# Reshaping a two-helix binding face: a mutation-by-mutation walkthrough

The surface that this binder covers is a patchwork of strand, helix and loop, where aromatic and aliphatic side chains sit beside amides, a histidine and a couple of acids. It belongs to a HipA N-terminal subdomain 1 domain-containing protein from Burkholderiales. Everything below, structures and outcomes alike, is a computed change in binding, not a measured one.

Target sequence: MNERVLQAYINDVLIGTLHEANGLWGFQYSHAWLENPNCYALSPHLPLTPNLVMDGATQRPVQWYFDNLLPEEGQRSLLAADAKIDRADAFGLLAYSGHATVFGN

Starting binder, 85 residues: ESPRMRNAKIMVLHFMRAARKWKRSGDYEILRLAVEEYDHMREVHKNNPEVMREIERLLLEDAELFRRFQERLPEFRREERRRRQ

Two binder helices made the contacts. Helix 1 ran past target Ile10, Tyr40, Phe103 and the Trp64–Glu72 stretch. Helix 2 covered target Pro44, His45 and Trp64. Each mutant below was built on the running best at that point and compared with it.

## R6T/R17L

R6T/R17L — predicted effect: strongly unfavorable for binding. Both positions are on helix 1. Arg6 had rested on target Phe103 and Gly104, while Arg17 paired with target Glu72 and hydrogen-bonded to the backbone of Asn68 and Leu70. The model settled on no reliable pose for the mutant, so its new contacts are unknown. A likely factor is that leucine has no charge to offer Glu72, but the two mutations were not separated. The starting design remained the running best.

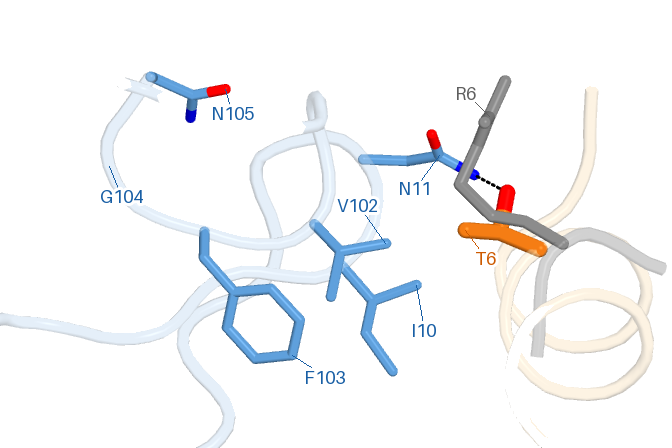
Close-up of R6T with target Ile10, Asn11, Val102, Phe103, Gly104 and Asn105; the old side chain is gray, the new one orange and the target blue. Dashes in these pictures mark polar contacts in a single prediction; a bond that most other predictions lack is treated as absent in the text.

## R6K/H14Q

R6K/H14Q seems to enhance affinity, by prediction. On helix 1, Lys6 left Phe103 and Gly104 for target Ile10 and Asn11, adding a hydrogen bond to Asn11. His14 had touched target Trp64, Tyr65 and Asn68. Gln14 kept the hydrogen bond to the Tyr65 backbone and gained one to Asn68. Both new side chains are polar and can hydrogen-bond with asparagine, which may be why the pair did well; neither can be credited alone. Both mutations were carried forward.

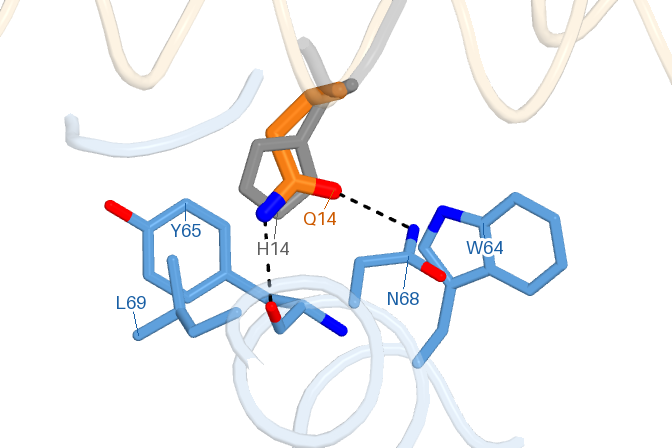
Close-up of H14Q with target Trp64, Tyr65, Asn68 and Leu69.

## E75R

Predicted effect of E75R on target engagement: comparable to the running best. Glu75 is on helix 4, away from the interface, and neither it nor Arg75 had a lasting contact with the target. Reversing a charge there probably mattered little because nothing on the target was near enough to feel it strongly. The mutation was not kept.

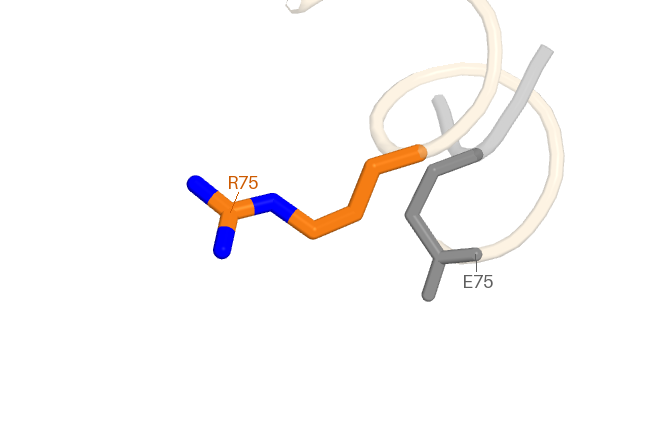
Close-up of E75R, with no target residue close enough to be drawn.

## L33R/E36D

L33R/E36D — predicted effect: favorable for binding. These neighbors are on helix 2. Leu33 had lain against target His45; Arg33 reached both His45 and Trp64. Asp36 preserved what Glu36 did, touching target Pro44 and hydrogen-bonding to His45. Binder Lys21 also gained a hydrogen bond to target Asn68. Arginine's longer side chain can cover more aromatic surface than leucine's, a plausible source of the gain, though E36D came along with it. Both mutations joined the running best.

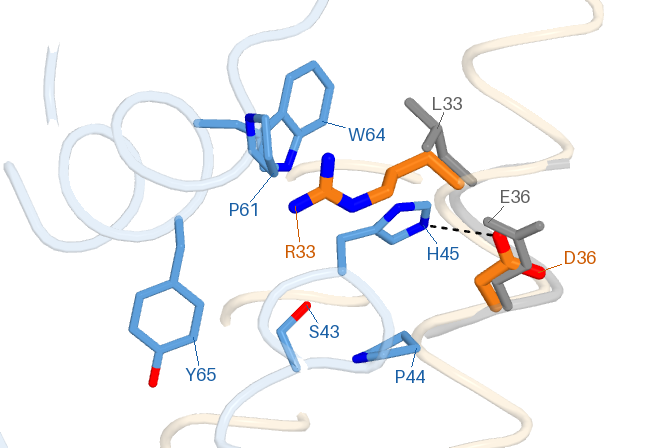
Close-up of L33R and E36D with target Ser43, Pro44, His45, Pro61, Trp64 and Tyr65.

## R4N

R4N seems to leave affinity intact, according to the model. Arg4, near the start of helix 1, made only slight contact with target Asn38 and Tyr40. Asn4 kept a faint touch on Tyr40 alone. With so little contact to begin with, a shorter, uncharged side chain presumably had little to lose. The running best kept Arg4.

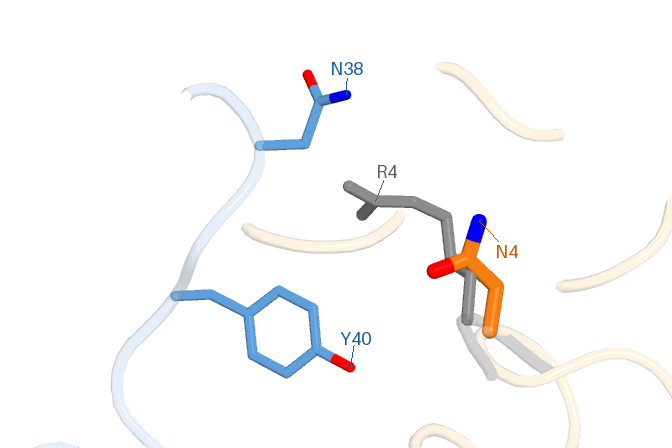
Close-up of R4N with target Asn38 and Tyr40.

## P3Q/I10W

Predicted effect of P3Q/I10W on target engagement: reduced relative to the running best. Pro3, at the start of helix 1, had only grazed target Ile10, Asn11 and Tyr40, whereas Gln3 settled against Ile10, Val13 and Trp33. Further along the helix, binder Ile10 had sat on target Phe103; Trp10 turned up against target Ile10, Tyr65 and Leu69 instead. The list of contacts grew, so it does not explain the drop. One possibility is that tryptophan's bulk was hard to accommodate. Neither mutation was retained.

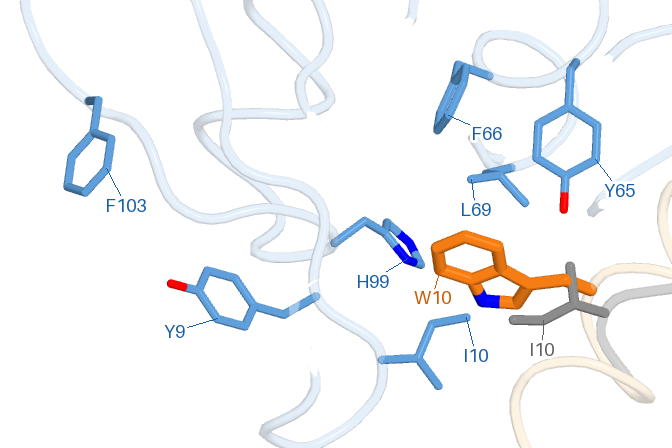
Close-up of I10W with target Tyr9, Ile10, Tyr65, Phe66, Leu69, His99 and Phe103.

## P3G/I10P

P3G/I10P — predicted effect: unfavorable for binding. Gly3 had no lasting contact with the target, while Pro10 still touched target Phe103. Around them, binder Lys6 no longer rested on target Ile10 and Asn11, and binder Asn7 came away from Tyr40. A new salt bridge from binder Arg20 to target Glu72 did not make up for this. Proline disfavors the middle of a helix, which may have disturbed the neighboring residues. The running best was unchanged.

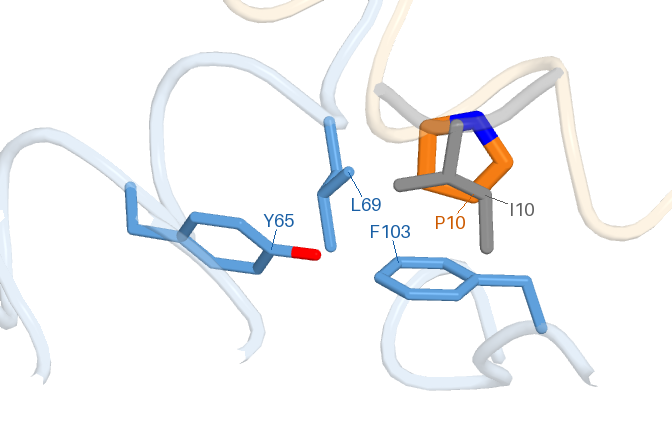
Close-up of I10P with target Tyr65, Leu69 and Phe103.

## R4Y/N7W

R4Y/N7W seems to leave affinity intact in the computed ranking. On helix 1, Tyr4 rested on target Tyr40 more firmly than Arg4 had. Asn7 had touched Tyr40 only; Trp7 spread over target Ile10, Ile15, Trp33, Tyr40 and Leu42. That is a good deal of added aromatic contact for no predicted gain, and the contacts do not say why. The running best kept Arg4 and Asn7.

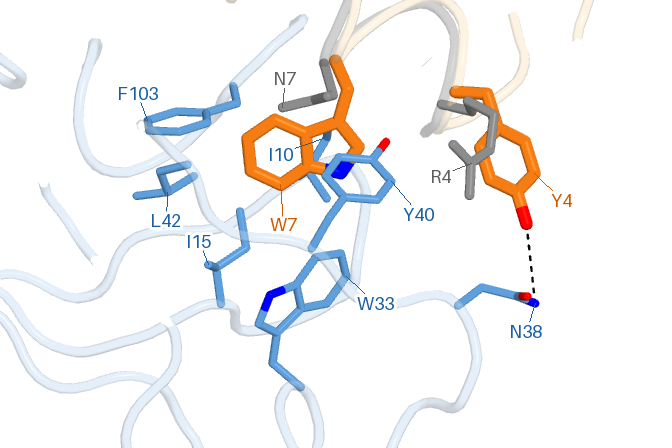
Close-up of R4Y and N7W with target Ile10, Ile15, Trp33, Asn38, Tyr40, Leu42 and Phe103.

## M11R/R33E

Predicted effect of M11R/R33E on target engagement: greatly reduced relative to the running best. Met11 on helix 1 had covered target Tyr40, and Arg33 on helix 2 had covered His45 and Trp64. No trustworthy pose emerged for the mutant, so neither replacement can be placed. Putting a charge where an apolar methionine met an aromatic ring may have hurt, as may reversing the charge at position 33; the test cannot tell them apart. Both mutations were dropped.

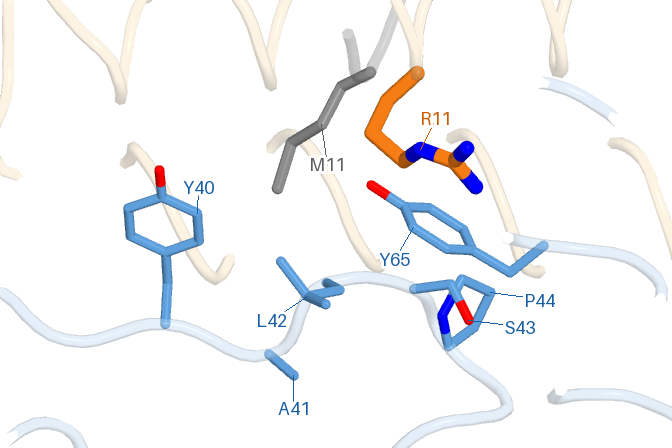
Close-up of M11R with target Tyr40, Ala41, Leu42, Ser43, Pro44 and Tyr65.

## L13Y/R17V

L13Y/R17V — predicted effect: unfavorable for binding. Tyr13 stayed on target Leu69, as Leu13 had, and added a hydrogen bond to the Asn68 backbone. Val17 kept only the contact with target Asn68, giving up Arg17's salt bridge to Glu72 and its hydrogen bonds to the backbone of Asn68 and Leu70. Binder Arg20 picked up a salt bridge to Glu72. The loss of Arg17's polar contacts is the likelier cause, though the two mutations were tested together. The running best stood.

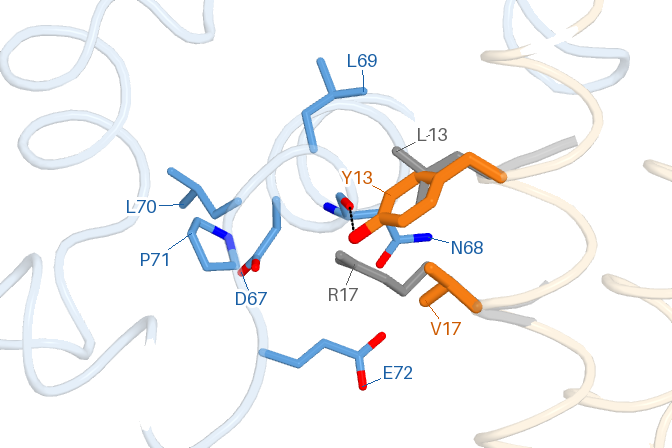
Close-up of L13Y and R17V with target Asp67, Asn68, Leu69, Leu70, Pro71 and Glu72.

## E37K/H40M

E37K/H40M seems to diminish affinity, and the predicted loss was large. On helix 2, Glu37 had hydrogen-bonded to target Ser43 and touched Pro44. His40 had hydrogen-bonded to the Ala41 backbone while lying against Ala41, Ser43 and Pro44. The mutant had no dependable pose. Methionine cannot replace histidine's side-chain hydrogen bond, which may have contributed, but the charge reversal at position 37 is an equal suspect. Neither mutation was adopted.

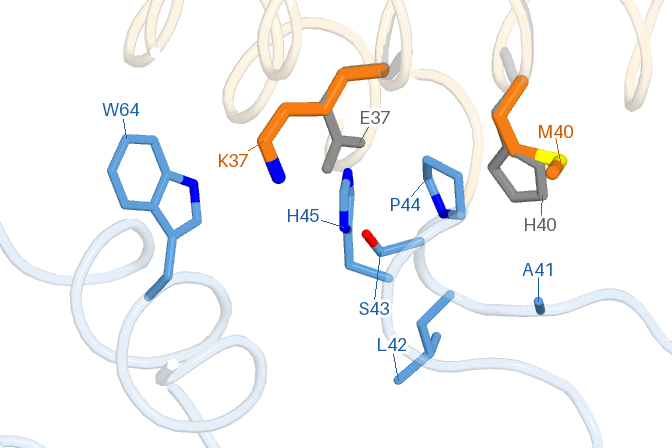
Close-up of E37K and H40M, with the mutant laid onto the earlier design's pose, and target Ala41, Leu42, Ser43, Pro44, His45 and Trp64.

## Q14I/R33L

Predicted effect of Q14I/R33L on target engagement: reduced relative to the running best. Ile14 lay against target Trp64 and Tyr65 but gave up Gln14's hydrogen bonds to the Tyr65 backbone and to Asn68. Leu33 held on to target His45 and let go of Trp64. Binder Ile10, Leu13 and Lys21 also lost contacts with target Phe103, Leu69 and Asn68. Two greasy side chains replaced two polar ones, and the missing hydrogen bonds offer a reasonable explanation. Gln14 and Arg33 stayed.

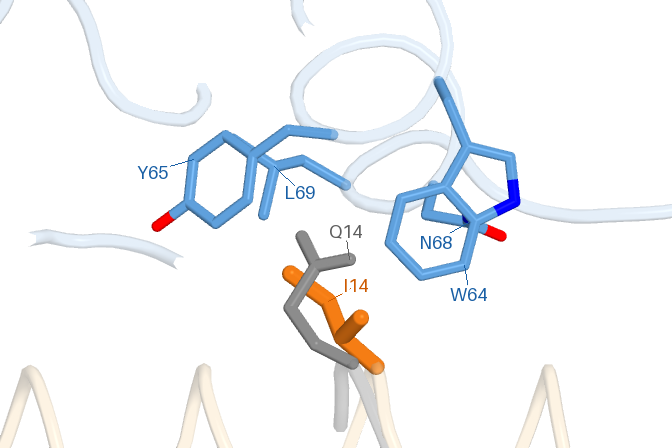
Close-up of Q14I with target Trp64, Tyr65, Asn68 and Leu69.

## H40Y

H40Y — predicted effect: neutral for binding. Tyr40 of the binder, on helix 2, reproduced everything His40 had done: the hydrogen bond to the target Ala41 backbone and the contacts with Ala41, Ser43 and Pro44. Both side chains are aromatic and can hydrogen-bond, which fits the even result. New contacts from binder Arg20 to Glu72 and Asp36 to His45 brought no predicted benefit. The running best kept His40.

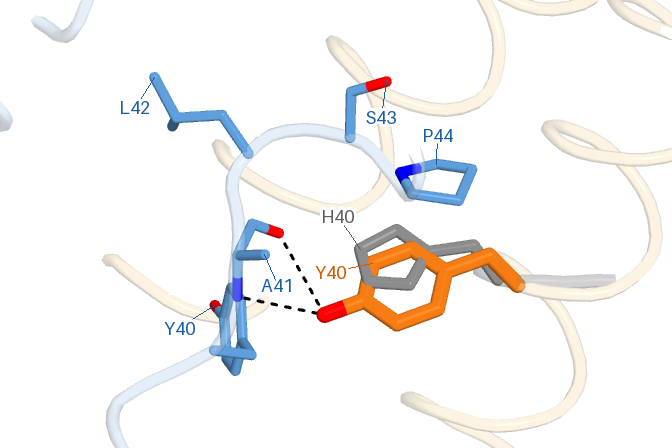
Close-up of H40Y with target Tyr40, Ala41, Leu42, Ser43 and Pro44.

## R17E/D36P

R17E/D36P seems to leave affinity intact, at least in the model. This is a surprise: Glu17 still touched target Asn68 and Glu72, but now placed like charges close together. Pro36 lay against target Pro44 and His45 without Asp36's hydrogen bond. Gln14 lost its hydrogen bonds too. New contacts from binder Met11 to Leu42, Gln14 to Leu69 and Ala18 to Trp64 may have offset the damage, but that is only a guess. The mutations were not carried forward.

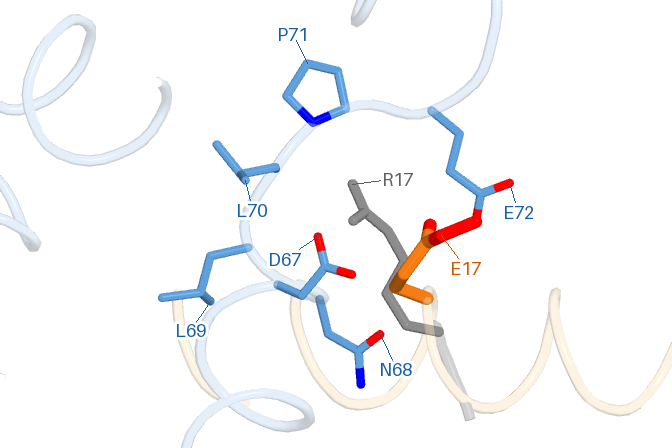
Close-up of R17E with target Asp67, Asn68, Leu69, Leu70, Pro71 and Glu72.

## S25T

Predicted effect of S25T on target engagement: comparable to the running best. Residue 25, at the far end of helix 1, had no lasting target contact as serine or threonine. Elsewhere, binder Met11 and Lys21 lost contacts with Tyr40, Trp64 and Asn68, while Arg4 gained Tyr40. The mutation itself was small, one hydroxyl side chain for another, which suits a neutral outcome. Ser25 stayed.

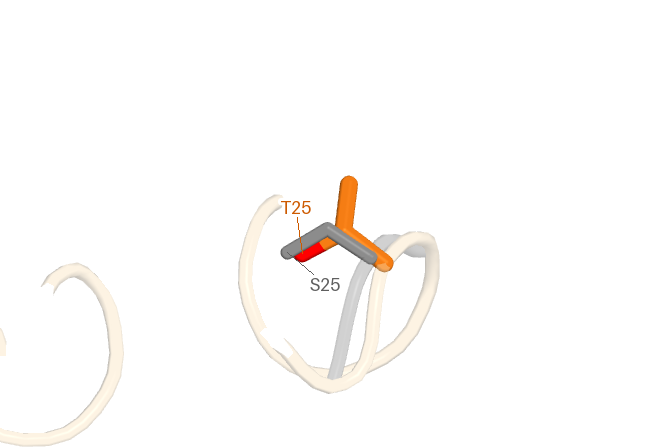
Close-up of S25T, with no target residue close enough to be drawn.

## P3I

P3I — predicted effect: favorable for binding. Pro3 had made only passing contact with target Ile10, Asn11 and Tyr40. Ile3 nestled against Ile10, Asn11, Val13 and Trp33. A larger apolar side chain meeting a mostly apolar patch is a sensible explanation, and since this mutation was tested alone, the predicted gain belongs to it. Ile3 entered the running best.

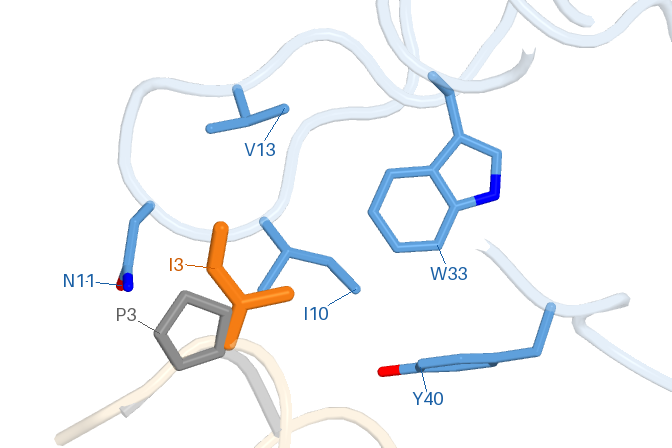
Close-up of P3I with target Ile10, Asn11, Val13, Trp33 and Tyr40.

## E75R, on the updated binder

E75R seems to leave affinity intact here as well, by prediction. With Ile3 now in place, helix 4 was still remote from the target, and neither Glu75 nor Arg75 made a lasting contact. Distance remains the simplest explanation. Glu75 was kept.

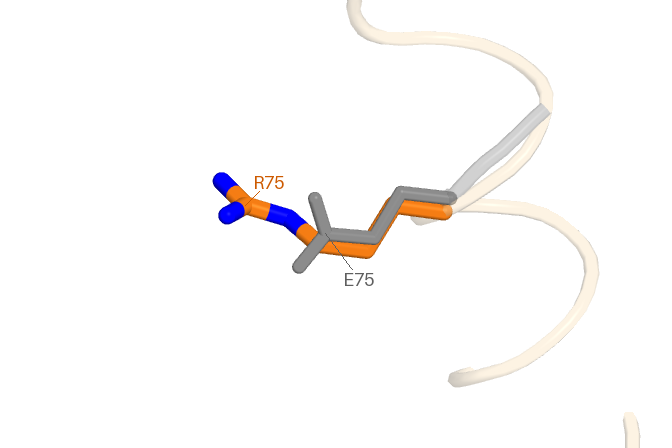
Close-up of E75R on the updated binder, with no target residue close enough to be drawn.

## Q70L

Predicted effect of Q70L on target engagement: comparable to the running best. Gln70 is also on helix 4, and neither it nor Leu70 met the target steadily. Swapping a polar side chain for an apolar one probably had no partner on the target to please or offend. The running best kept Gln70.

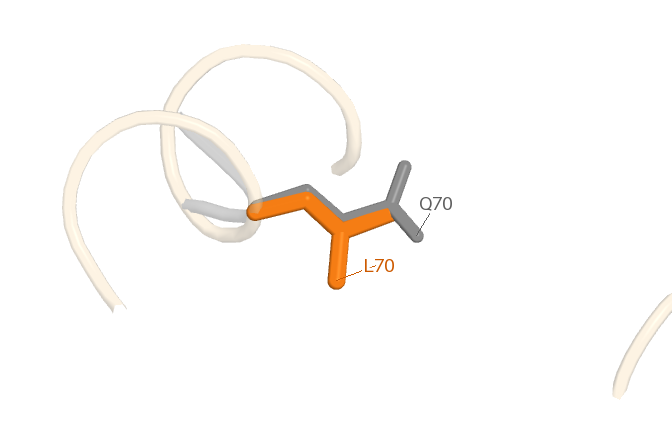
Close-up of Q70L, with no target residue close enough to be drawn.

## K6P/V44I

K6P/V44I — predicted effect: strongly unfavorable for binding. Lys6 had touched target Ile10 and Asn11 and hydrogen-bonded to Asn11 and Asn105. Pro6 lay against Phe103 instead. On helix 2, Ile44 stayed on target Tyr40, just as Val44 had. The whole pose shifted: binder Ile3 left Ile10 and Asn11, and Glu1 exchanged its backbone hydrogen bond to Asn11 for one to the Gln7 backbone. Proline has no charged or hydrogen-bonding side chain to replace lysine's, a probable factor, though V44I was not tested alone. Both mutations were rejected.

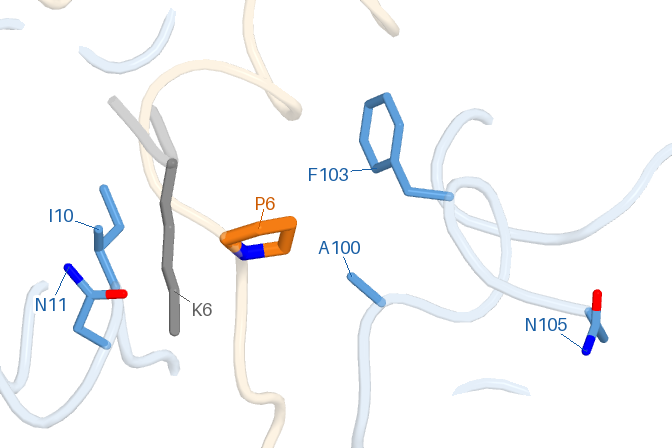
Close-up of K6P with target Ile10, Asn11, Ala100, Phe103 and Asn105.

## The overall best

The best design was the P3I mutant, which carried P3I, R6K, H14Q, L33R and E36D. It was predicted to bind far better than the starting design, with a confidently modelled interface.

Final binder: ESIRMKNAKIMVLQFMRAARKWKRSGDYEILRRAVDEYDHMREVHKNNPEVMREIERLLLEDAELFRRFQERLPEFRREERRRRQ

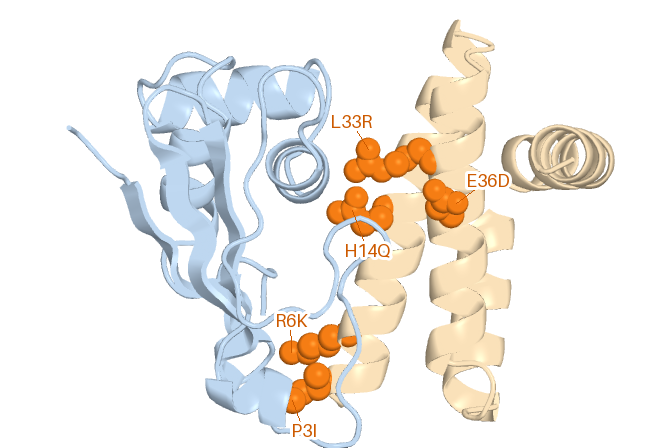
The whole final complex, with the target in pale blue, the binder in pale orange and the side chains that differ from the start as orange spheres.

## What this target wants from a binder

The predictions favor an apolar side chain at binder position 3, against target Ile10, Val13 and Trp33. Isoleucine there is the clearest lesson, because it was tested alone. At position 6 they favor lysine, which reaches Asn11 and Asn105; threonine and proline fared badly, each alongside a second mutation.

In the middle of helix 1, isoleucine at position 10 outdid tryptophan and proline, although position 3 changed both times. Glutamine at 14 is favored for its hydrogen bonds to the Tyr65 backbone and Asn68. Arginine at 17 makes the richest contacts with Asn68, Leu70 and Glu72. Leucine and valine accompanied losses there, but glutamate came out even, so its charge cannot be called essential.

On helix 2, arginine at 33 suits His45 and Trp64 better than leucine or glutamate did, again in paired tests. Position 40 wants an aromatic side chain that can hydrogen-bond to the Ala41 backbone: histidine and tyrosine were equivalent.

The predictions advise against a charge in place of Met11, a charge reversal at Glu37 and proline within helix 1, all with the caution that paired mutations demand. Extra aromatic contact from positions 4 and 7 brought no gain, and changes at 25, 70 and 75, away from the target, did nothing noticeable.